Reading mutations in a minibinder against FluMu gp41

The target is Mu-like prophage FluMu protein gp41.

Target sequence: MDDQSNKQWDGLTISGELRIGVYYAGSLHKRFTLRMPVTGDLIAAQELHPNGPLQLVTVEVYRRQLLALGDIPPEHLTTDLLRSSLAEFDLGVIADADEELEKKLMPPSADSPTGGESSTD

Starting binder: DLKELKKIAKRRYEEALRMIEEVEEALEEEEEDEEDEEELRSLIRTAKFAARKFKRFYRYLKALL

Backbone model:
């Protein structure tokens, strides 16, 4: 029963380890589990920060995709904690993990070069 | 409202691409300190993350409309 809330993400996650880690409650927390992104992650992050800098929106998306970071209670794994305590190098570690998960789940054969869609209106 | 979301997704995607291009140019123009180079590479990785998310969202919304 303890993992009932995470059952929907079985096979749709990736685990990794931060290099520096997030200091919380007297310990460094490094091991993380990142779930597959959903459309709601991006919508919610954009709505919270409609004109905010791109990096803030990105951190908000990371927070939603993180199922776990060390032993930090999920209710305390917040955007503010990440903004204050996640090292710049570790932002890249999470970004790499997300990219790897996306490649694993969504093979890259579907996209054409981006230059072809500049005029849509 | 979906049309507005589509425009926002496109704008954010283009913002991410500009950031990637600008940071890549900074990496190529001069030899940077090791610390500065790592910071710039982290910005690129973060911007690429955003680009993937907003591009996929844009394509999703475009298909709905």

Every structure and effect on binding here is a computed estimate, presumably reasonable but never measured.

What is the expected affinity change when the starting binder, our first template, takes the mutations R12V and Y58K?

Prediction: A large decrease. In the binder's first helix, Arg12 hydrogen-bonds to target Gln46 and the backbone of His49 and Gly52, which valine's side chain cannot do. Binder Tyr58, in the second helix, has no lasting target contact. The variant cannot be placed reliably on the target; losing Arg12 is the likelier cause, though the two mutations are not separated.

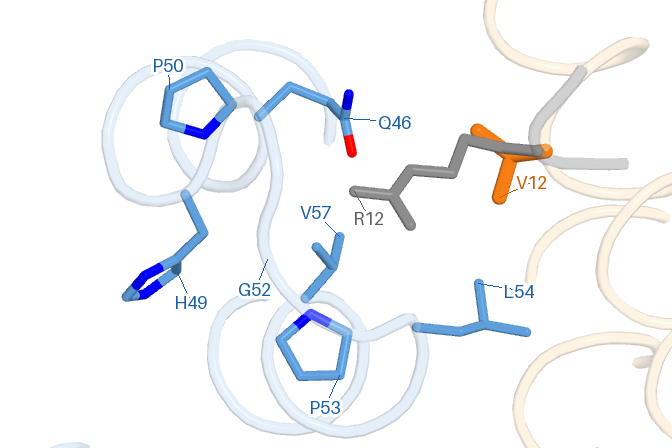
R12V, with the old side chain in gray, the new one in orange, and target residues including Gln46, His49 and Gly52 in blue. Throughout, dashed lines are the polar contacts of just the one model drawn; the text goes by what most predictions agree on, which may be fewer bonds.

If we swap in R59E, does the binder hold onto the target any differently?

Prediction: Yes, its modelled hold weakens. Arg59, in the binder's second helix, makes no consistent contact with the target, yet the variant has no dependable bound position. The contacts do not explain this, although a negative charge may be unwelcome near so acidic a target.

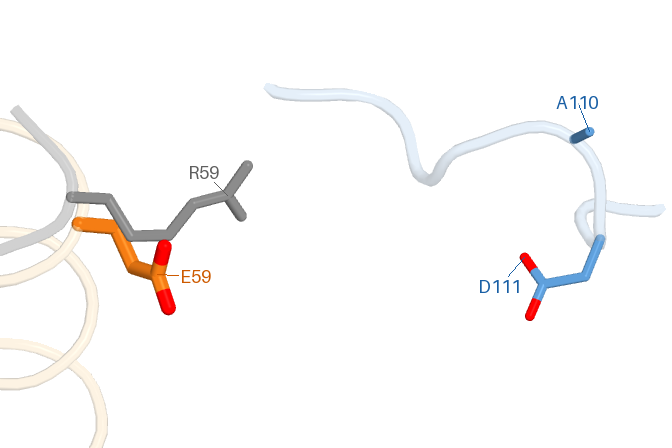
R59E, shown with target Ala110 and Asp111.

Would R12Q with Y58L help or hurt the interaction?

Prediction: It is expected to hurt badly. No convincing complex emerges. Glutamine can form hydrogen bonds, but it is shorter than arginine and uncharged, so it may fail to bridge target Gln46 and the neighboring loop. Binder position 58 changes again too, so the blame remains uncertain.

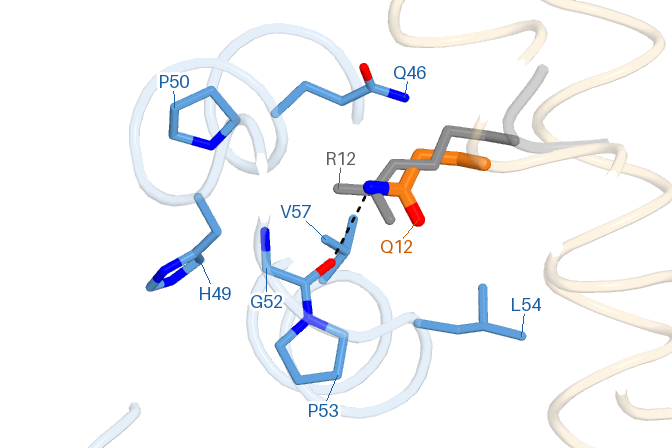
R12Q beside target Gln46, His49 and Gly52.

Should we expect M19I with F49R to leave binding intact, or change it?

Prediction: Computed binding changes for the better, and this variant becomes the template. In the binder's first helix, Met19 only grazes target Leu54, whereas Ile19 packs against it. Binder Arg12 and Glu15 also gain contacts with that leucine. In the second helix, Phe49 lies against target Thr58, Val61, Tyr62, Ala95 and Asp98; Arg49 instead rests on Gly92 and Ala95 and forms a salt bridge with Glu88. Either the packing around Leu54 or the new charge pair could account for the gain.

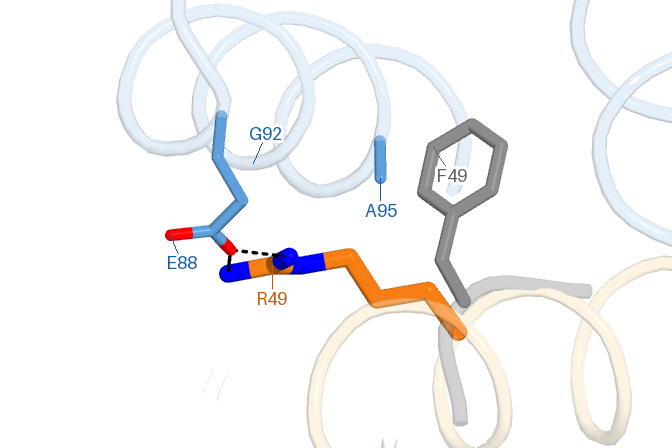
F49R with target Glu88, Gly92 and Ala95, the old binder superimposed on the new pose.

How should the L43E variant rank against the template in binding the target?

Prediction: Above it in modelled binding, so L43E is kept. Neither leucine nor glutamate at this position in the binder's second helix touches the target consistently, so the contacts leave the gain unexplained.

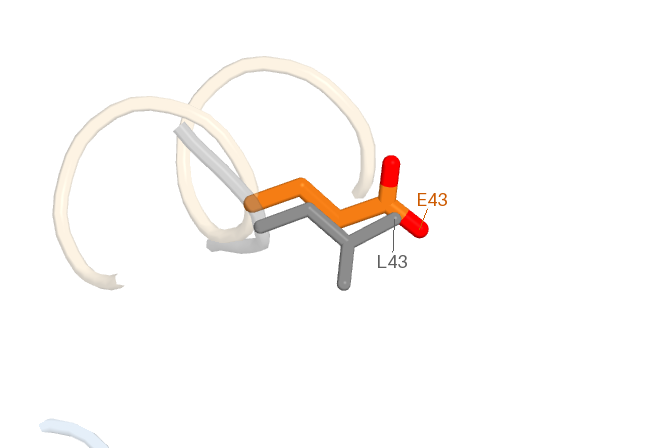
L43E, with no target residue near enough to draw.

Compared with the template, does the version with L5G and F54W have improved binding?

Prediction: No, computed binding is on a par, and the template stays. Binder Phe54, in the second helix, contacts target Leu42, Leu54, Val57 and Thr58. The larger tryptophan trades Leu54 for Val61 and hydrogen-bonds to Thr58. In the first helix, glycine gives up most of Leu5's packing against target Leu42 and Ile43, while binder Glu4 and Ile8 pick up Ile43. Gains and losses may cancel.

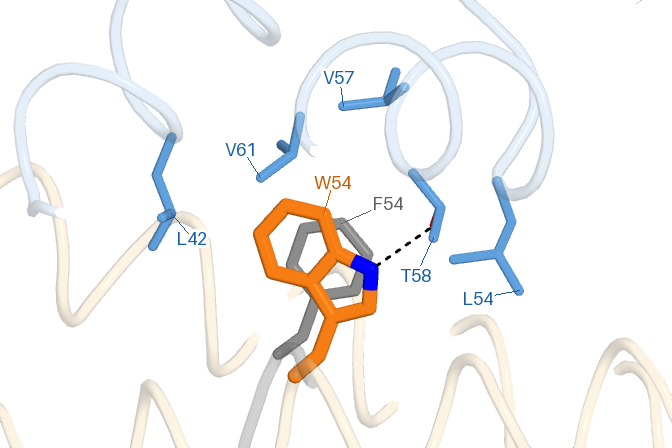
F54W among target Leu42, Leu54, Val57, Thr58 and Val61.

What is the expected affinity change for R56F with Y60T?

Prediction: A decrease. Late in the binder's second helix, Arg56 forms salt bridges with target Asp98 and Glu102. Phenylalanine lies against Pro37, Glu102 and Leu105 but cannot pair with an acid. Binder Tyr60 rests on target Thr39, while the smaller threonine merely brushes Met106. Both losses plausibly contribute.

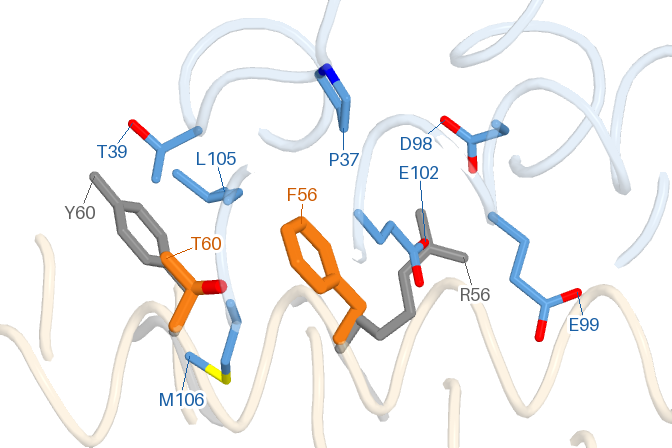
R56F and Y60T with target residues including Thr39, Asp98, Glu102 and Leu105.

If we swap in E15A and Y60E, does the binder hold on any differently?

Prediction: Yes, it is expected to lose much of its hold. Binder Glu15 packs against target Leu54 and hydrogen-bonds to its backbone. Alanine does neither, and binder Ile19 loses that leucine too. Glutamate at binder position 60 also gives up the tyrosine's contact with target Thr39. A new salt bridge from binder Arg59 to target Glu102 apparently cannot compensate.

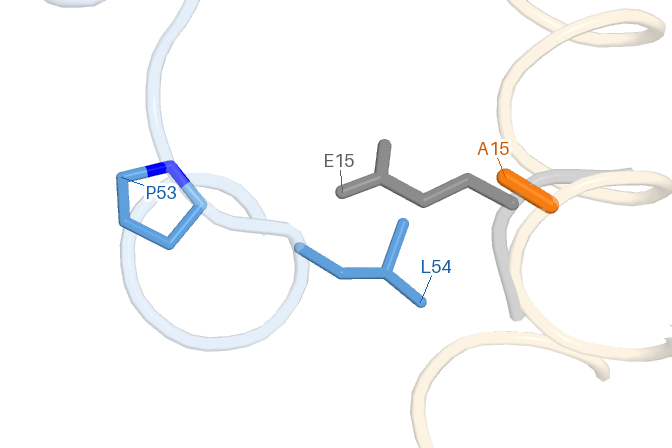
E15A next to target Pro53 and Leu54.

Would E15Y with R52M help or hurt the interaction?

Prediction: It hurts modelled binding severely. The variant's placement is too uncertain to read new contacts. Tyrosine may not reproduce binder Glu15's bond to the backbone of target Leu54, and methionine cannot keep the salt bridge from Arg52, in the binder's second helix, to target Glu99.

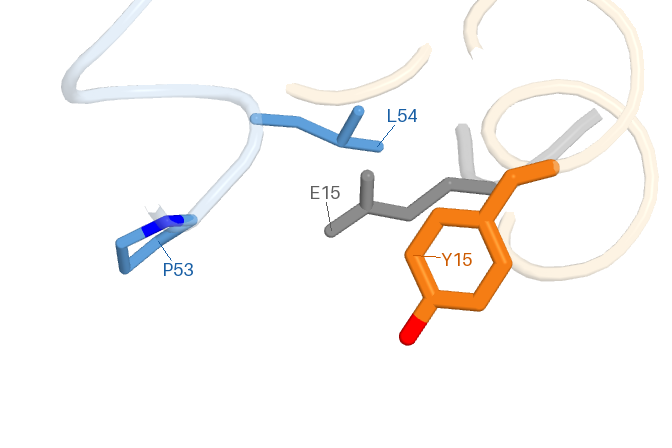
E15Y next to target Pro53 and Leu54.

Should we expect R12K with K53R to leave binding intact, or change it?

Prediction: Computed binding changes greatly for the worse. Both mutations preserve charge, yet no reliable complex results. Lysine lacks the branched guanidinium group with which binder Arg12 can serve several hydrogen-bond partners, which fits the poor showing of valine and glutamine there. However, binder Lys53, in the second helix, engages target Tyr62, Gln65 and Asp98, and replacing it could also matter.

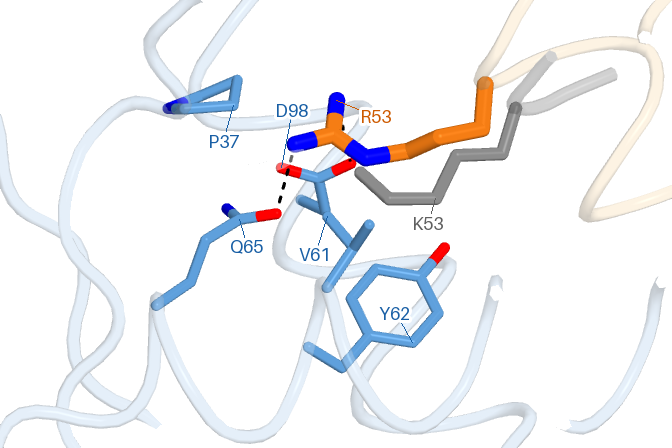
K53R with target Pro37, Val61, Tyr62, Gln65 and Asp98.

How should the R56E variant rank against the template?

Prediction: Far below it in expected binding. Binder Arg56 loses its salt bridges to target Asp98 and Glu102, and the glutamate sits against Glu102, acid beside acid. Since this mutation comes alone, it is good evidence that charge matters at this position.

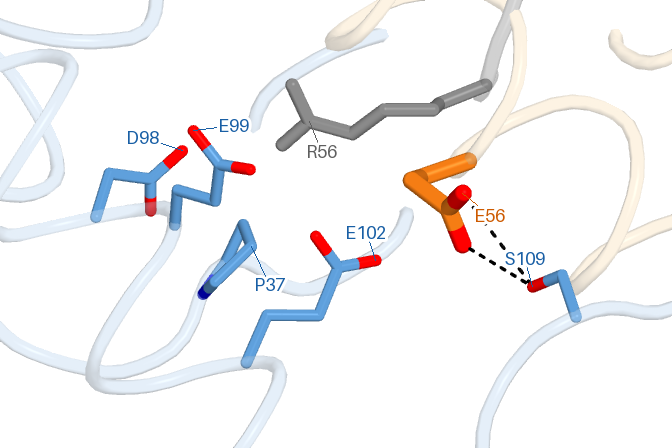
R56E near target Asp98, Glu99 and Glu102.

Does the version with R45L, R49K and A50E bind better than the template?

Prediction: No, modelled binding declines sharply. In the binder's second helix, Arg45 and Arg49 both pair with target Glu88, and Ala50 sits against target Leu54. The variant has no trustworthy bound arrangement. Leucine removes a charge, lysine shortens another's reach, and glutamate may crowd a nonpolar contact; any of these could be responsible.

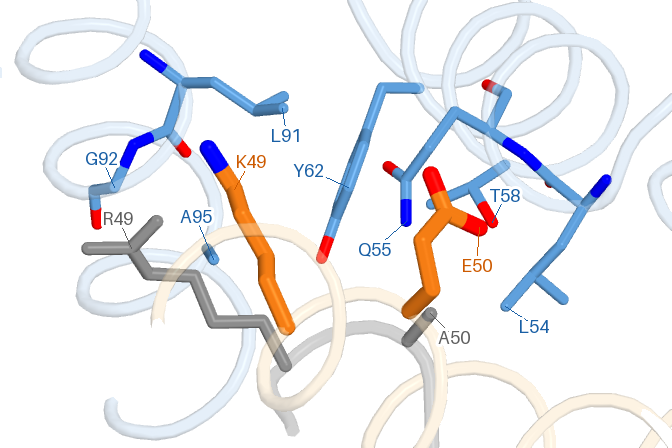
R49K and A50E, superimposed on the earlier design's pose, with target residues including Leu54, Gly92 and Ala95.

What is the expected affinity change for L5G with K53R?

Prediction: A large decrease. Binder Arg53 keeps the lysine's contacts with target Tyr62, Gln65 and Asp98 and adds Val61, so nothing is visibly lost there. Binder Gly5, however, only skims target Leu42 and Ile43, and binder Phe54 parts from target Val57. Glycine may also loosen the helix, but L5G was tolerated alongside F54W, so the combination seems to matter.

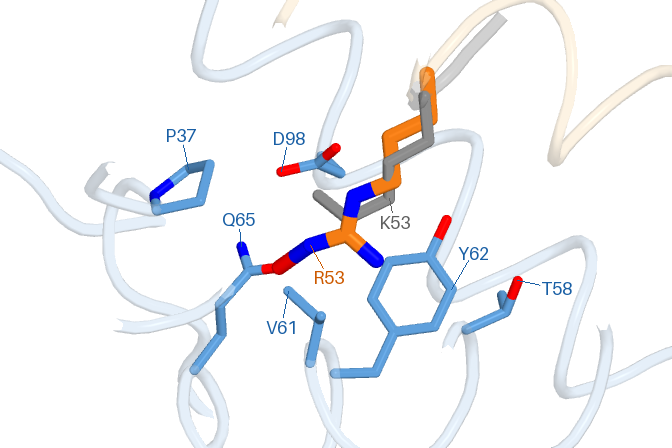
K53R among target Thr58, Val61, Tyr62, Gln65 and Asp98.

If we swap in R45V, R49I and L61Y, does the binder's hold change?

Prediction: Yes, its computed hold slackens. Both binder arginines give up their salt bridges to target Glu88. Binder Ile49 settles against target Leu91, Gly92 and Ala95, and Tyr61, near the binder's end, adds a hydrogen bond to the backbone of target Thr39 and packing against Leu42. These additions seem not to repay the lost charge pairs.

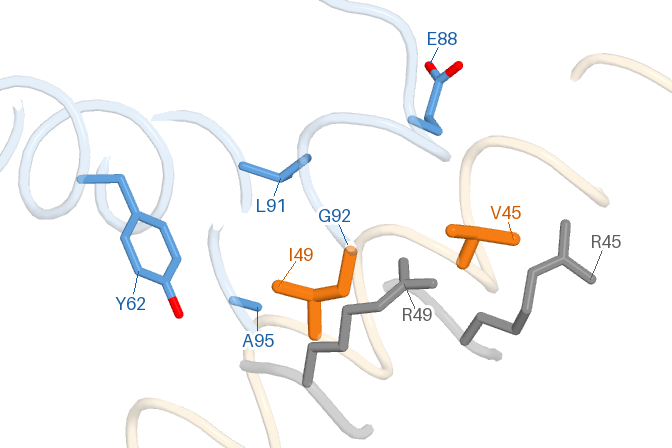
R49I and R45V with target Tyr62, Glu88, Leu91, Gly92 and Ala95.

Would T46V with K53R help or hurt the interaction?

Prediction: It is expected to help, and both mutations enter the template. The binder shifts on the target. Thr46, in its second helix, contacts target Gln55 and Glu88, whereas the nonpolar valine meets Leu91. Binder Arg53 keeps the bonds to target Gln65 and Asp98, trades Tyr62 for Pro37 and Leu42, and adds a salt bridge to Asp41. Binder Arg45 gains target Asp96, while binder Leu5 loses its packing. Given K53R's earlier results, arginine may pay off only when the shift brings Asp41 within reach, though valine could itself supply the gain.

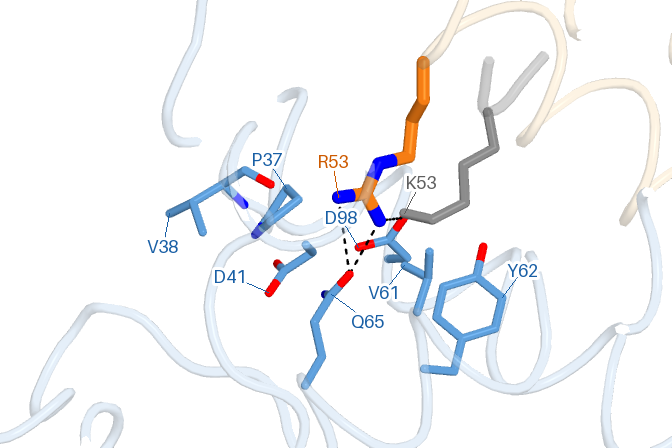
K53R with target residues including Pro37, Asp41, Gln65 and Asp98.

Should we expect E39D, S42A and F54W to leave binding intact, or change it?

Prediction: Modelled binding changes for the better, and all three are kept. Early in the binder's second helix, Glu39 lies against target Glu88 and Ser42 hydrogen-bonds to its backbone; their smaller replacements make only glancing contact. Binder Trp54 keeps the phenylalanine's contact with target Leu42 but not with target Leu54. The contacts do not readily explain the gain, although drawing an acid back from Glu88 may ease repulsion.

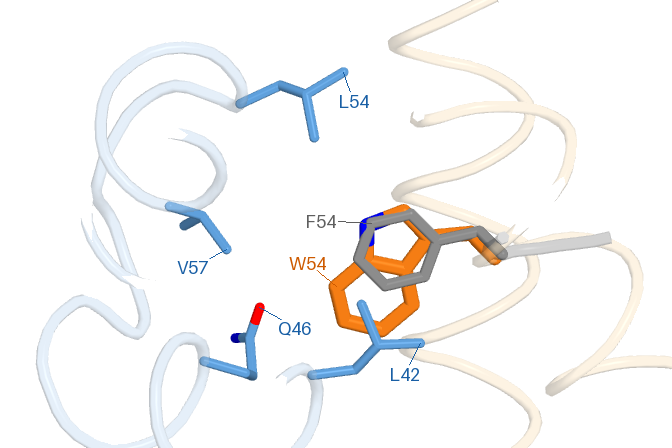
F54W with target Leu42, Gln46, Leu54 and Val57.

This variant is the best design overall, carrying M19I, E39D, S42A, L43E, T46V, F49R, K53R and F54W. It is predicted to bind far better than the starting binder, with a confidently modelled interface.

Final binder: DLKELKKIAKRRYEEALRIIEEVEEALEEEEEDEEDEEDLRAEIRVAKRAARRWKRFYRYLKALL

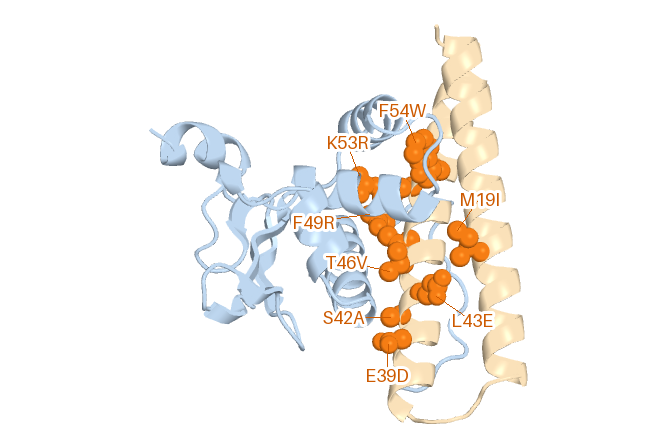
The whole final complex, with the target in pale blue, the binder in pale orange, and side chains that differ from the start as orange spheres.

The predictions favor a row of positive side chains along the binder's second helix, facing the target's acids. Binder Arg45 pairs with target Asp96, Arg49 with Asp98 and Glu102, Arg52 with Glu99, Arg53 with Asp41 and Asp98, and Arg56 with Glu102. Arginine at position 53 is favored only in designs that also have Val46.

They also favor nonpolar packing beside those charges: binder Ile19 on target Leu54, Val46 on Leu91, Trp54 on Leu42, and Phe57 on Thr39, Leu42 and Ile43. On the first helix, binder Ile8 rests on target Gln46, Arg12 hydrogen-bonds to Gln46 and the adjacent loop, and Glu15 bonds to the backbone of target Leu54. Binder Ile8 and Phe57 are never varied, so their value is inferred from contacts alone.

The clearest things to avoid are acids at binder positions 56 and 59, each of which lowers predicted binding by itself. Replacing binder Arg12, Glu15 or Tyr60, or removing the charge at 45 or 52, is also disfavored, though that evidence comes only from combined mutations.